The target is a hydrolase of the HAD superfamily from Actinomycetes.

Target sequence: MQSEGSANRVVFWDFDGTLARRRGMWSGALVDALALLGPTTVTAEDLKPGLADGFPWHRPDEVVEVTDATGWWQRLAPVLVRAYRAAGVPAKSAHAAAARVATQFYRADAWELIDGATAALGLTRENGYRNVILSNHGPELAELVAALGLDRWIDLVITSALVGAEKPNPRIFRHALRVSDAGSDCWMVGDNPAADVQGARAVGIRAILADGAYADARGVTVVEAAHQIVGRSGSSSGPGHVRMRDGIADA

Starting nanobody, numbered sequentially along the chain: QVQLVESGGGLVQPGGSLRLSCAASGFIFGISAMTWVRQAPGKGPEWIAVIRADSSIYRTDSTKGRFTISRDNAKNTLYLQMTSLKPEDTALYYCAKVYILRGRPRIQYRGPGTQVTVSS

Folding the sequences together gives this model.
Amino acid sequence: MQSEGSANRVVFWDFDGTLARRRGMWSGALVDALALLGPTTVTAEDLKPGLADGFPWHRPDEVVEVTDATGWWQRLAPVLVRAYRAAGVPAKSAHAAAARVATQFYRADAWELIDGATAALGLTRENGYRNVILSNHGPELAELVAALGLDRWIDLVITSALVGAEKPNPRIFRHALRVSDAGSDCWMVGDNPAADVQGARAVGIRAILADGAYADARGVTVVEAAHQIVGRSGSSSGPGHVRMRDGIADA
Amino acid sequence: QVQLVESGGGLVQPGGSLRLSCAASGFIFGISAMTWVRQAPGKGPEWIAVIRADSSIYRTDSTKGRFTISRDNAKNTLYLQMTSLKPEDTALYYCAKVYILRGRPRIQYRGPGTQVTVSS
Repeated sequence: MQSEGSANRVVFWDFDGTLARRRGMWSGALVDALALLGPTTVTAEDLKPGLADGFPWHRPDEVVEVTDATGWWQRLAPVLVRAYRAAGVPAKSAHAAAARVATQFYRADAWELIDGATAALGLTRENGYRNVILSNHGPELAELVAALGLDRWIDLVITSALVGAEKPNPRIFRHALRVSDAGSDCWMVGDNPAADVQGARAVGIRAILADGAYADARGVTVVEAAHQIVGRSGSSSGPGHVRMRDGIADA
Repeated sequence: QVQLVESGGGLVQPGGSLRLSCAASGFIFGISAMTWVRQAPGKGPEWIAVIRADSSIYRTDSTKGRFTISRDNAKNTLYLQMTSLKPEDTALYYCAKVYILRGRPRIQYRGPGTQVTVSS
């Protein structure tokens, strides 16, 4: 039983597509890394098929042993090499480019904040919520958050790479609740209906679907989500007895 | 494995200048916040400055007019340019990778340091 008087009020935020986005995401980062070796005709579209499988979040039922950042990237390297090779990149260039992907993916100038991200984080913080990032991401996410200037609004960054479990696996949500010391007044905001919304609801966390790539125009803006959260802070409804649909009320 | 290797220290006369370098490996330098810290014998550590990935700087000491922190992300190198050195600047200088959350830096990794001795 959670004690509302002894625990934090928390909003869990997805990162990709919710607070920020990277130009071209993973396929864009692979193009950027390959381009460091010289001119190339390989496009992000050429790389996408090889990136459709092999990432940890493609097997979210699996729990893995946490390693350091170097270990995490070493485990991913074969996936990156295969994506390059499938796009026609020779083996030597594929390995050299794959070794540069981490730096390119986490290059701050490749990322942009989603409109309203800081306003949303400010509103929830001003109303007594701790903001916690909860994302299926690589080990350097916290550094990227700081590089983008979001660190002043964020109390904790939880990346799946440092937990060993991926959303929607209940293990990462239970971990998030524990390390944030979250009480019953907690929310998940994210643009992925399965990973963010259904994953959070499966462990009793209220969820709001934010608009983004996965929401297909069914979500609300992050500012709208923040207003919904702070407007309901006096509600008698708890997460265990009221099912919140994806930012859209059935009432 | 994270490595931070400082160089450029040594013996210098008062009023002199030194440029310290810190070579970094084993992490993504270009998105990491970095700092120089100095520690004289028998004294606590003194943060000189924190530099973010975009080269924006948080200065935390009284030496900011004489010391300039900078970085070269292409070379994974952090620098400290020291001018108008005084005997009280004598200390072990080390670079560190910092984690920033809620605007508060915390050292994650540090190097062994390079000695700076200012003496006539």

All structures and binding outcomes here come from computation, and none has been measured.

## Position 101: tryptophan

What happens when L101W puts a large aromatic side chain into the binder's CDR3?

Result: The candidate is inferior by the score, and the starting design stays. L101 rests against target I154 and D155, whereas tryptophan keeps I154 and reaches V145, A146, D151 and V157 in a shifted pose. Binder R102 gains hydrogen bonds, but binder I31 parts from target E143, and target D151 loses its salt bridge to binder R52 and its packing with I100. Those losses probably outweigh the gains.

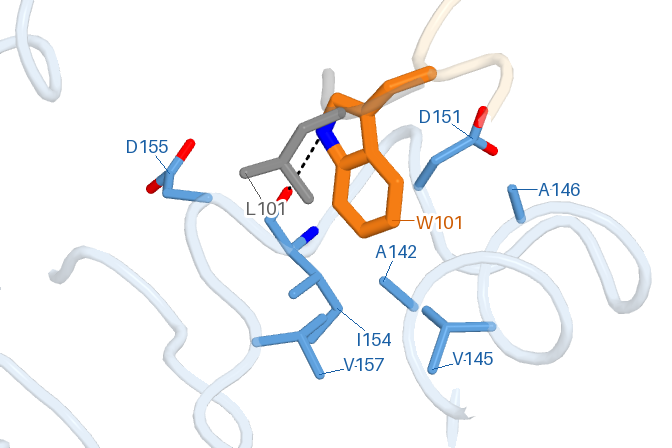
L101W, with the old side chain gray, the new one orange, and target residues including A146, D151, I154 and D155 blue. Each close-up shows one of several predicted models, with close polar atoms joined by dashes; the description keeps to bonds found in a majority of the models.

## Position 32: arginine

How does S32R, which adds length and positive charge in CDR1, fare?

Result: It is predicted to be severely damaging. S32 only grazes target E143, and with arginine the binder has no reliable pose. Opposite charges can attract, but there may be too little room here for so long a side chain.

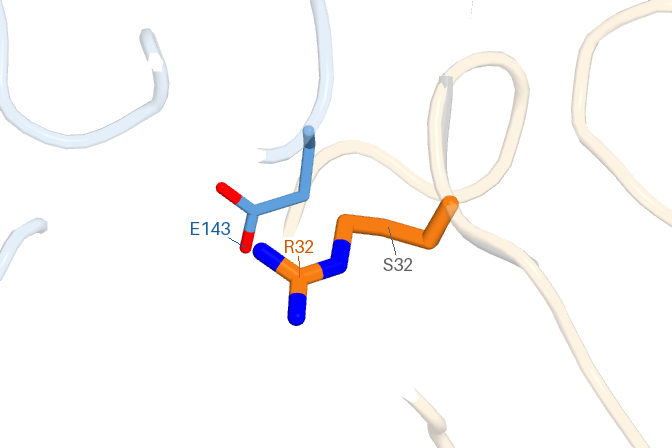
S32R laid onto the earlier design's pose, beside target E143.

## Position 102: lysine

Does it matter if R102K exchanges one positive side chain for another in CDR3?

Result: The mutation is predicted to be tolerated, but brings no gain and is not kept. R102 forms a salt bridge with target D155 while lying near the similarly charged target R125. Lysine has neither interaction, yet retains the packing on D155 and the backbone hydrogen bond with target D151. The lost attraction and lost repulsion may roughly cancel.

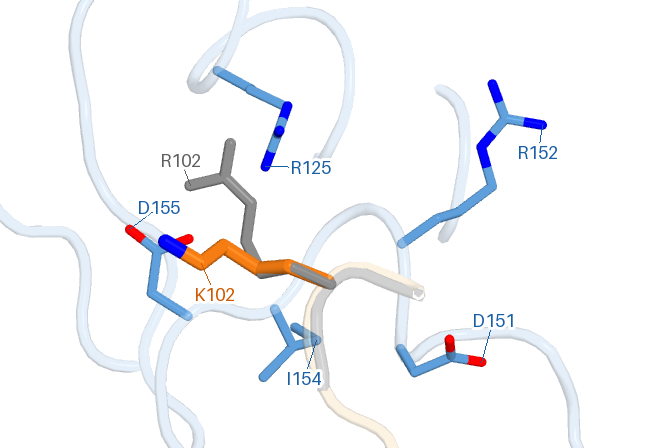
R102K with target R125, D151, R152, I154 and D155.

## Position 28: leucine

What comes of I28L, which moves a side-chain branch in CDR1?

Result: This is expected to hurt badly. I28 nestles against target A102, T103, Y106 and E140, while the leucine candidate cannot be placed with confidence. Since the two residues are equally large and both hydrophobic, shape is the likely issue.

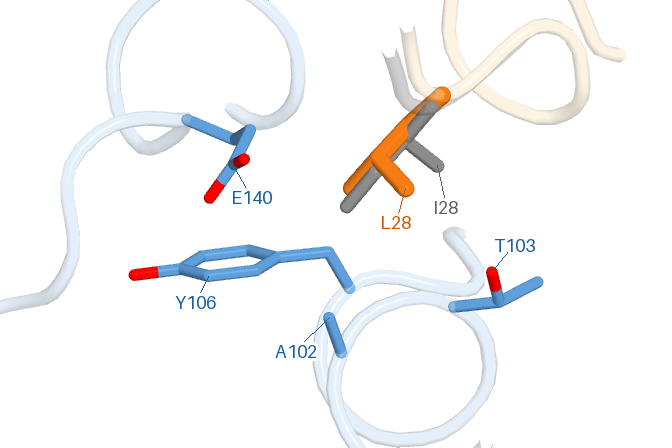
I28L among target A102, T103, Y106 and E140.

## Position 102: glutamine

What if R102Q makes this CDR3 position neutral but still polar?

Result: The candidate is about level by the score, so arginine remains. Glutamine replaces the salt bridge to target D155 with a hydrogen bond, preserving the packing there and the backbone bond with target D151. Elsewhere, binder I28 loses touch with target T103. A positive charge at 102 appears dispensable.

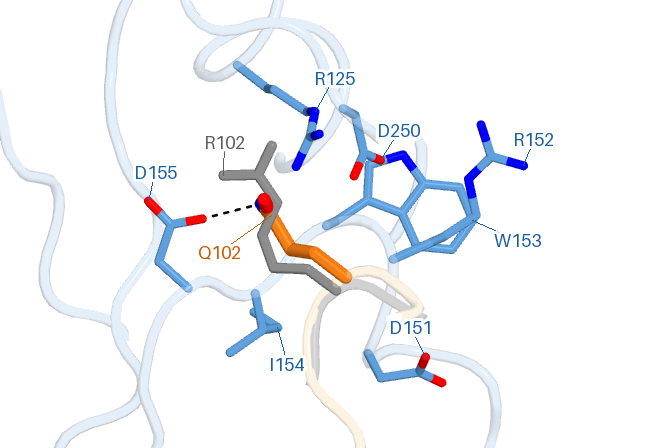
R102Q with target residues including R125, D151 and D155.

## Position 31: valine

How much changes when I31V trims one carbon from a CDR1 side chain?

Result: The candidate is far inferior by the score. I31 lies against target Y106, A108 and E143, and valine leaves the binding pose uncertain. The shorter side chain may fail to fill this patch.

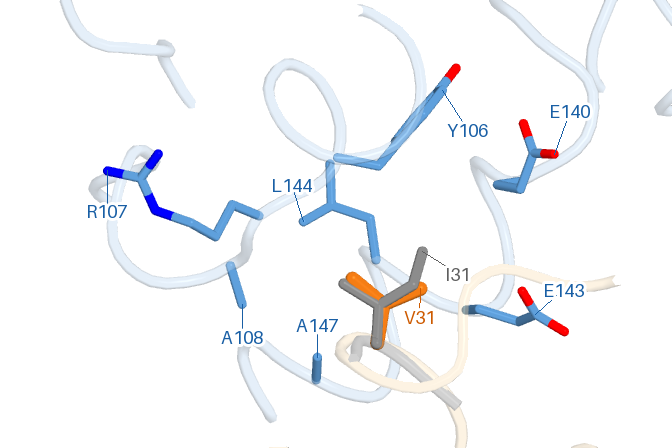
I31V with target residues including Y106, A108, E143 and A147.

## Position 28: threonine

What is the effect of I28T, which brings a hydroxyl group into CDR1?

Result: The mutation is predicted to be highly damaging. No dependable pose replaces the one in which I28 meets target A102, T103, Y106 and E140. Threonine branches at the same carbon as isoleucine, but is probably too small and polar for this surface.

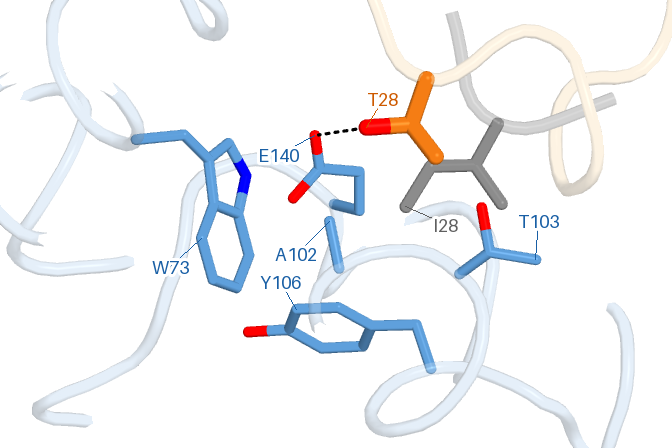
I28T near target W73, A102, T103, Y106 and E140.

## Position 102: tryptophan

How does CDR3 respond to the aromatic rings of R102W?

Result: They are expected to hurt greatly. Arginine engages target D151 and D155, but the tryptophan candidate has no trustworthy pose from which to read contacts. Its broad, rigid side chain may not fit where the more flexible arginine, lysine and glutamine do.

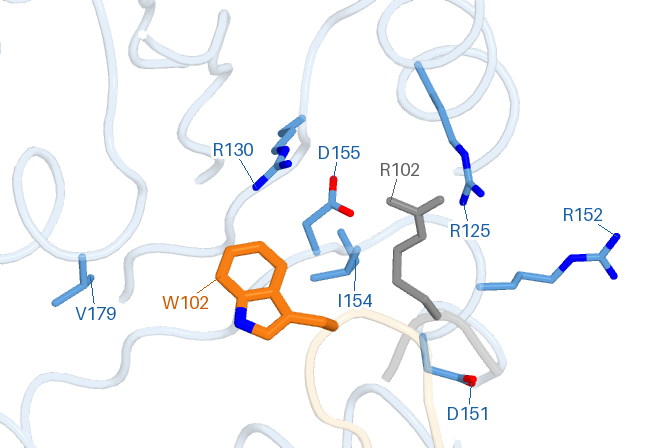
R102W laid onto the earlier design's pose, with target residues including R125, D151, I154 and D155.

## Position 104: glutamate

What follows when R104E reverses a charge in CDR3?

Result: The reversal is predicted to be tolerated, with no real change, and is not carried forward. Neither residue makes a lasting contact with the target, which probably explains the indifference.

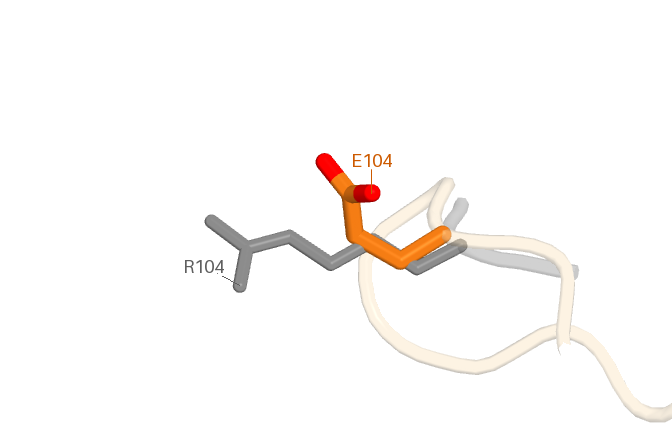
R104E, with no target residue close enough to be drawn.

## Position 52: asparagine

Where does R52N, with its shorter, neutral side chain in CDR2, rank?

Result: By the score it is greatly inferior to the best design so far. R52 hydrogen-bonds to the backbone of target A146 and forms a salt bridge with target D151. With asparagine, no convincing complex emerges, presumably because it lacks the reach and charge to hold this helical stretch.

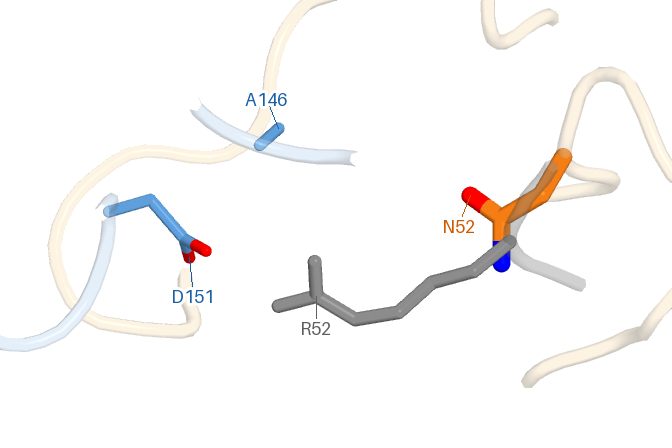
R52N beside target A146 and D151.

## Position 102: leucine

What does R102L do by making this CDR3 side chain aliphatic?

Result: It is predicted to be advantageous, and the candidate becomes the best design so far. Leucine gives up the salt bridge to target D155 and removes the like-charge pairing with target R125. It keeps the packing on D155 and the backbone bond with target D151, and adds both packing and a backbone hydrogen bond with target I154. Since neutral glutamine brings no gain, the fit against I154 is a likelier cause than charge removal alone.

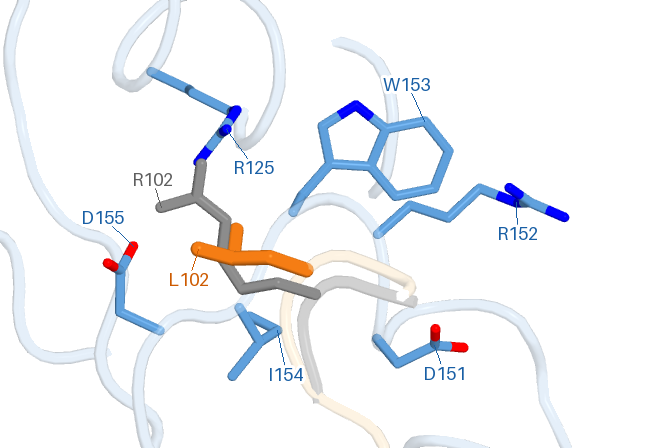
R102L with target R125, D151, R152, W153, I154 and D155.

## Position 28: valine

With L102 in place, how does the smaller CDR1 side chain of I28V compare?

Result: This mutation is expected to hurt severely. Isoleucine spans target A102, T103, Y106 and E140, whereas the valine candidate finds no well-defined placement. Taken with leucine and threonine, this suggests that the site needs both the length and the branching of isoleucine.

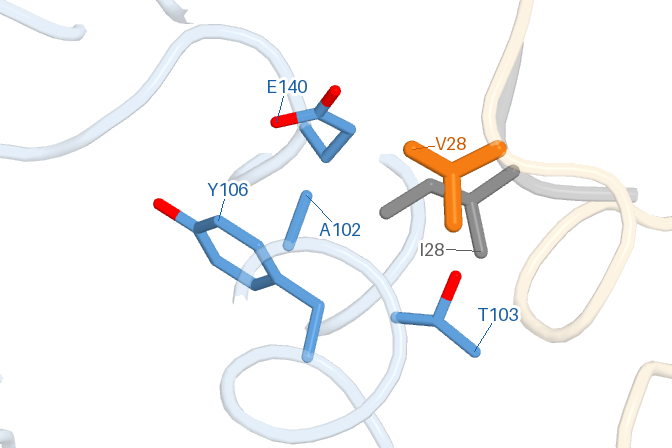
I28V among target A102, T103, Y106 and E140.

## Position 31: histidine

What happens when I31H sets a polar ring into CDR1?

Result: The prediction is that it is very damaging. In the best design so far, I31 touches target Y106, A108, E143 and A147. With histidine the pose is unreliable, as it is with valine, so this patch seems to select for both size and aliphatic character.

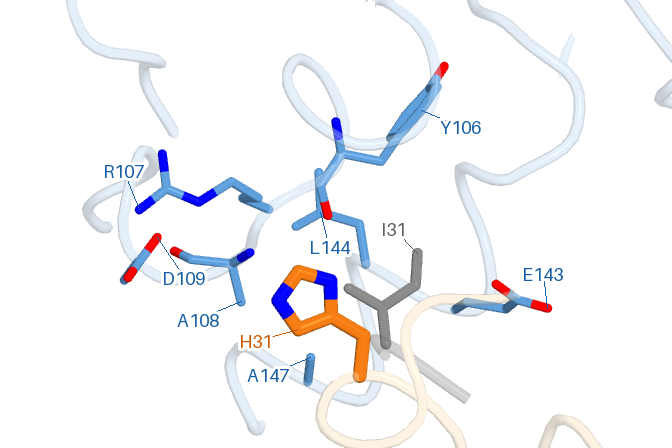
I31H with target residues including Y106, A108, E143 and A147.

## Position 99: leucine

How does Y99L, which trades an aromatic ring for a branched chain in CDR3, turn out?

Result: The candidate is superior by the score, and Y99L is kept alongside R102L. Both tyrosine and leucine lean on target A142, and binder I28 loses its contact with target T103. These contacts do not explain the gain.

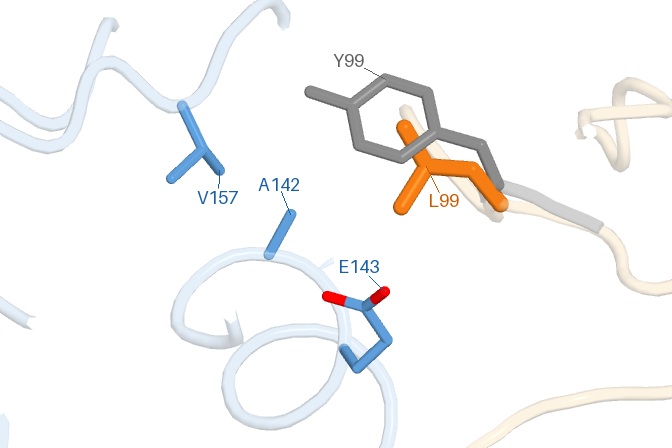
Y99L with target A142, E143 and V157.

## What the target wants

The best design overall carries Y99L and R102L. It is far superior to the start by the score, and its interface is predicted with confidence.

Final sequence: QVQLVESGGGLVQPGGSLRLSCAASGFIFGISAMTWVRQAPGKGPEWIAVIRADSSIYRTDSTKGRFTISRDNAKNTLYLQMTSLKPEDTALYYCAKVLILLGRPRIQYRGPGTQVTVSS

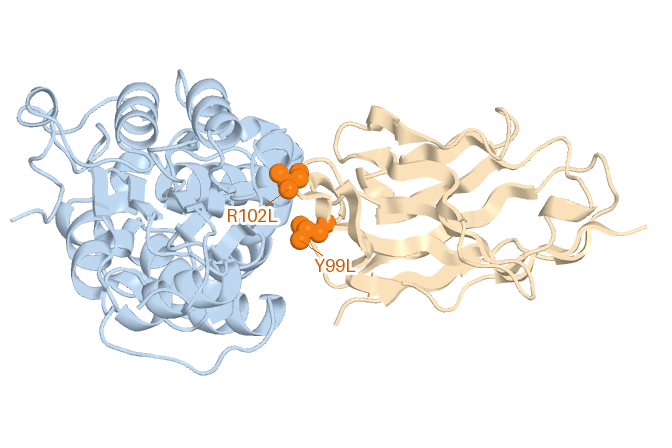
The final complex, with the target pale blue, the binder pale orange, and the changed side chains L99 and L102 as orange spheres.

In CDR1, the predictions favor isoleucine at both 28 and 31, the first against target A102, Y106 and E140 and the second against target Y106, E143 and A147. In CDR2 they favor the long, positive R52, which links target D151 and the backbone of A146. Binder K97 forms a salt bridge with target E143, although no candidate tests it.

In CDR3, they favor leucine at 99, 101 and 102. L99 meets target A142, while L101 and L102 together cover target W153 through L156. Binder I100 lies against target D151, and the backbone at 102 and 103 ties the loop to target D151 and I154.

The predictions argue against even conservative changes to binder I28 or I31, against arginine at 32 or asparagine at 52, and against tryptophan at 101 or 102. Positive charge at 102 or 104 appears unnecessary.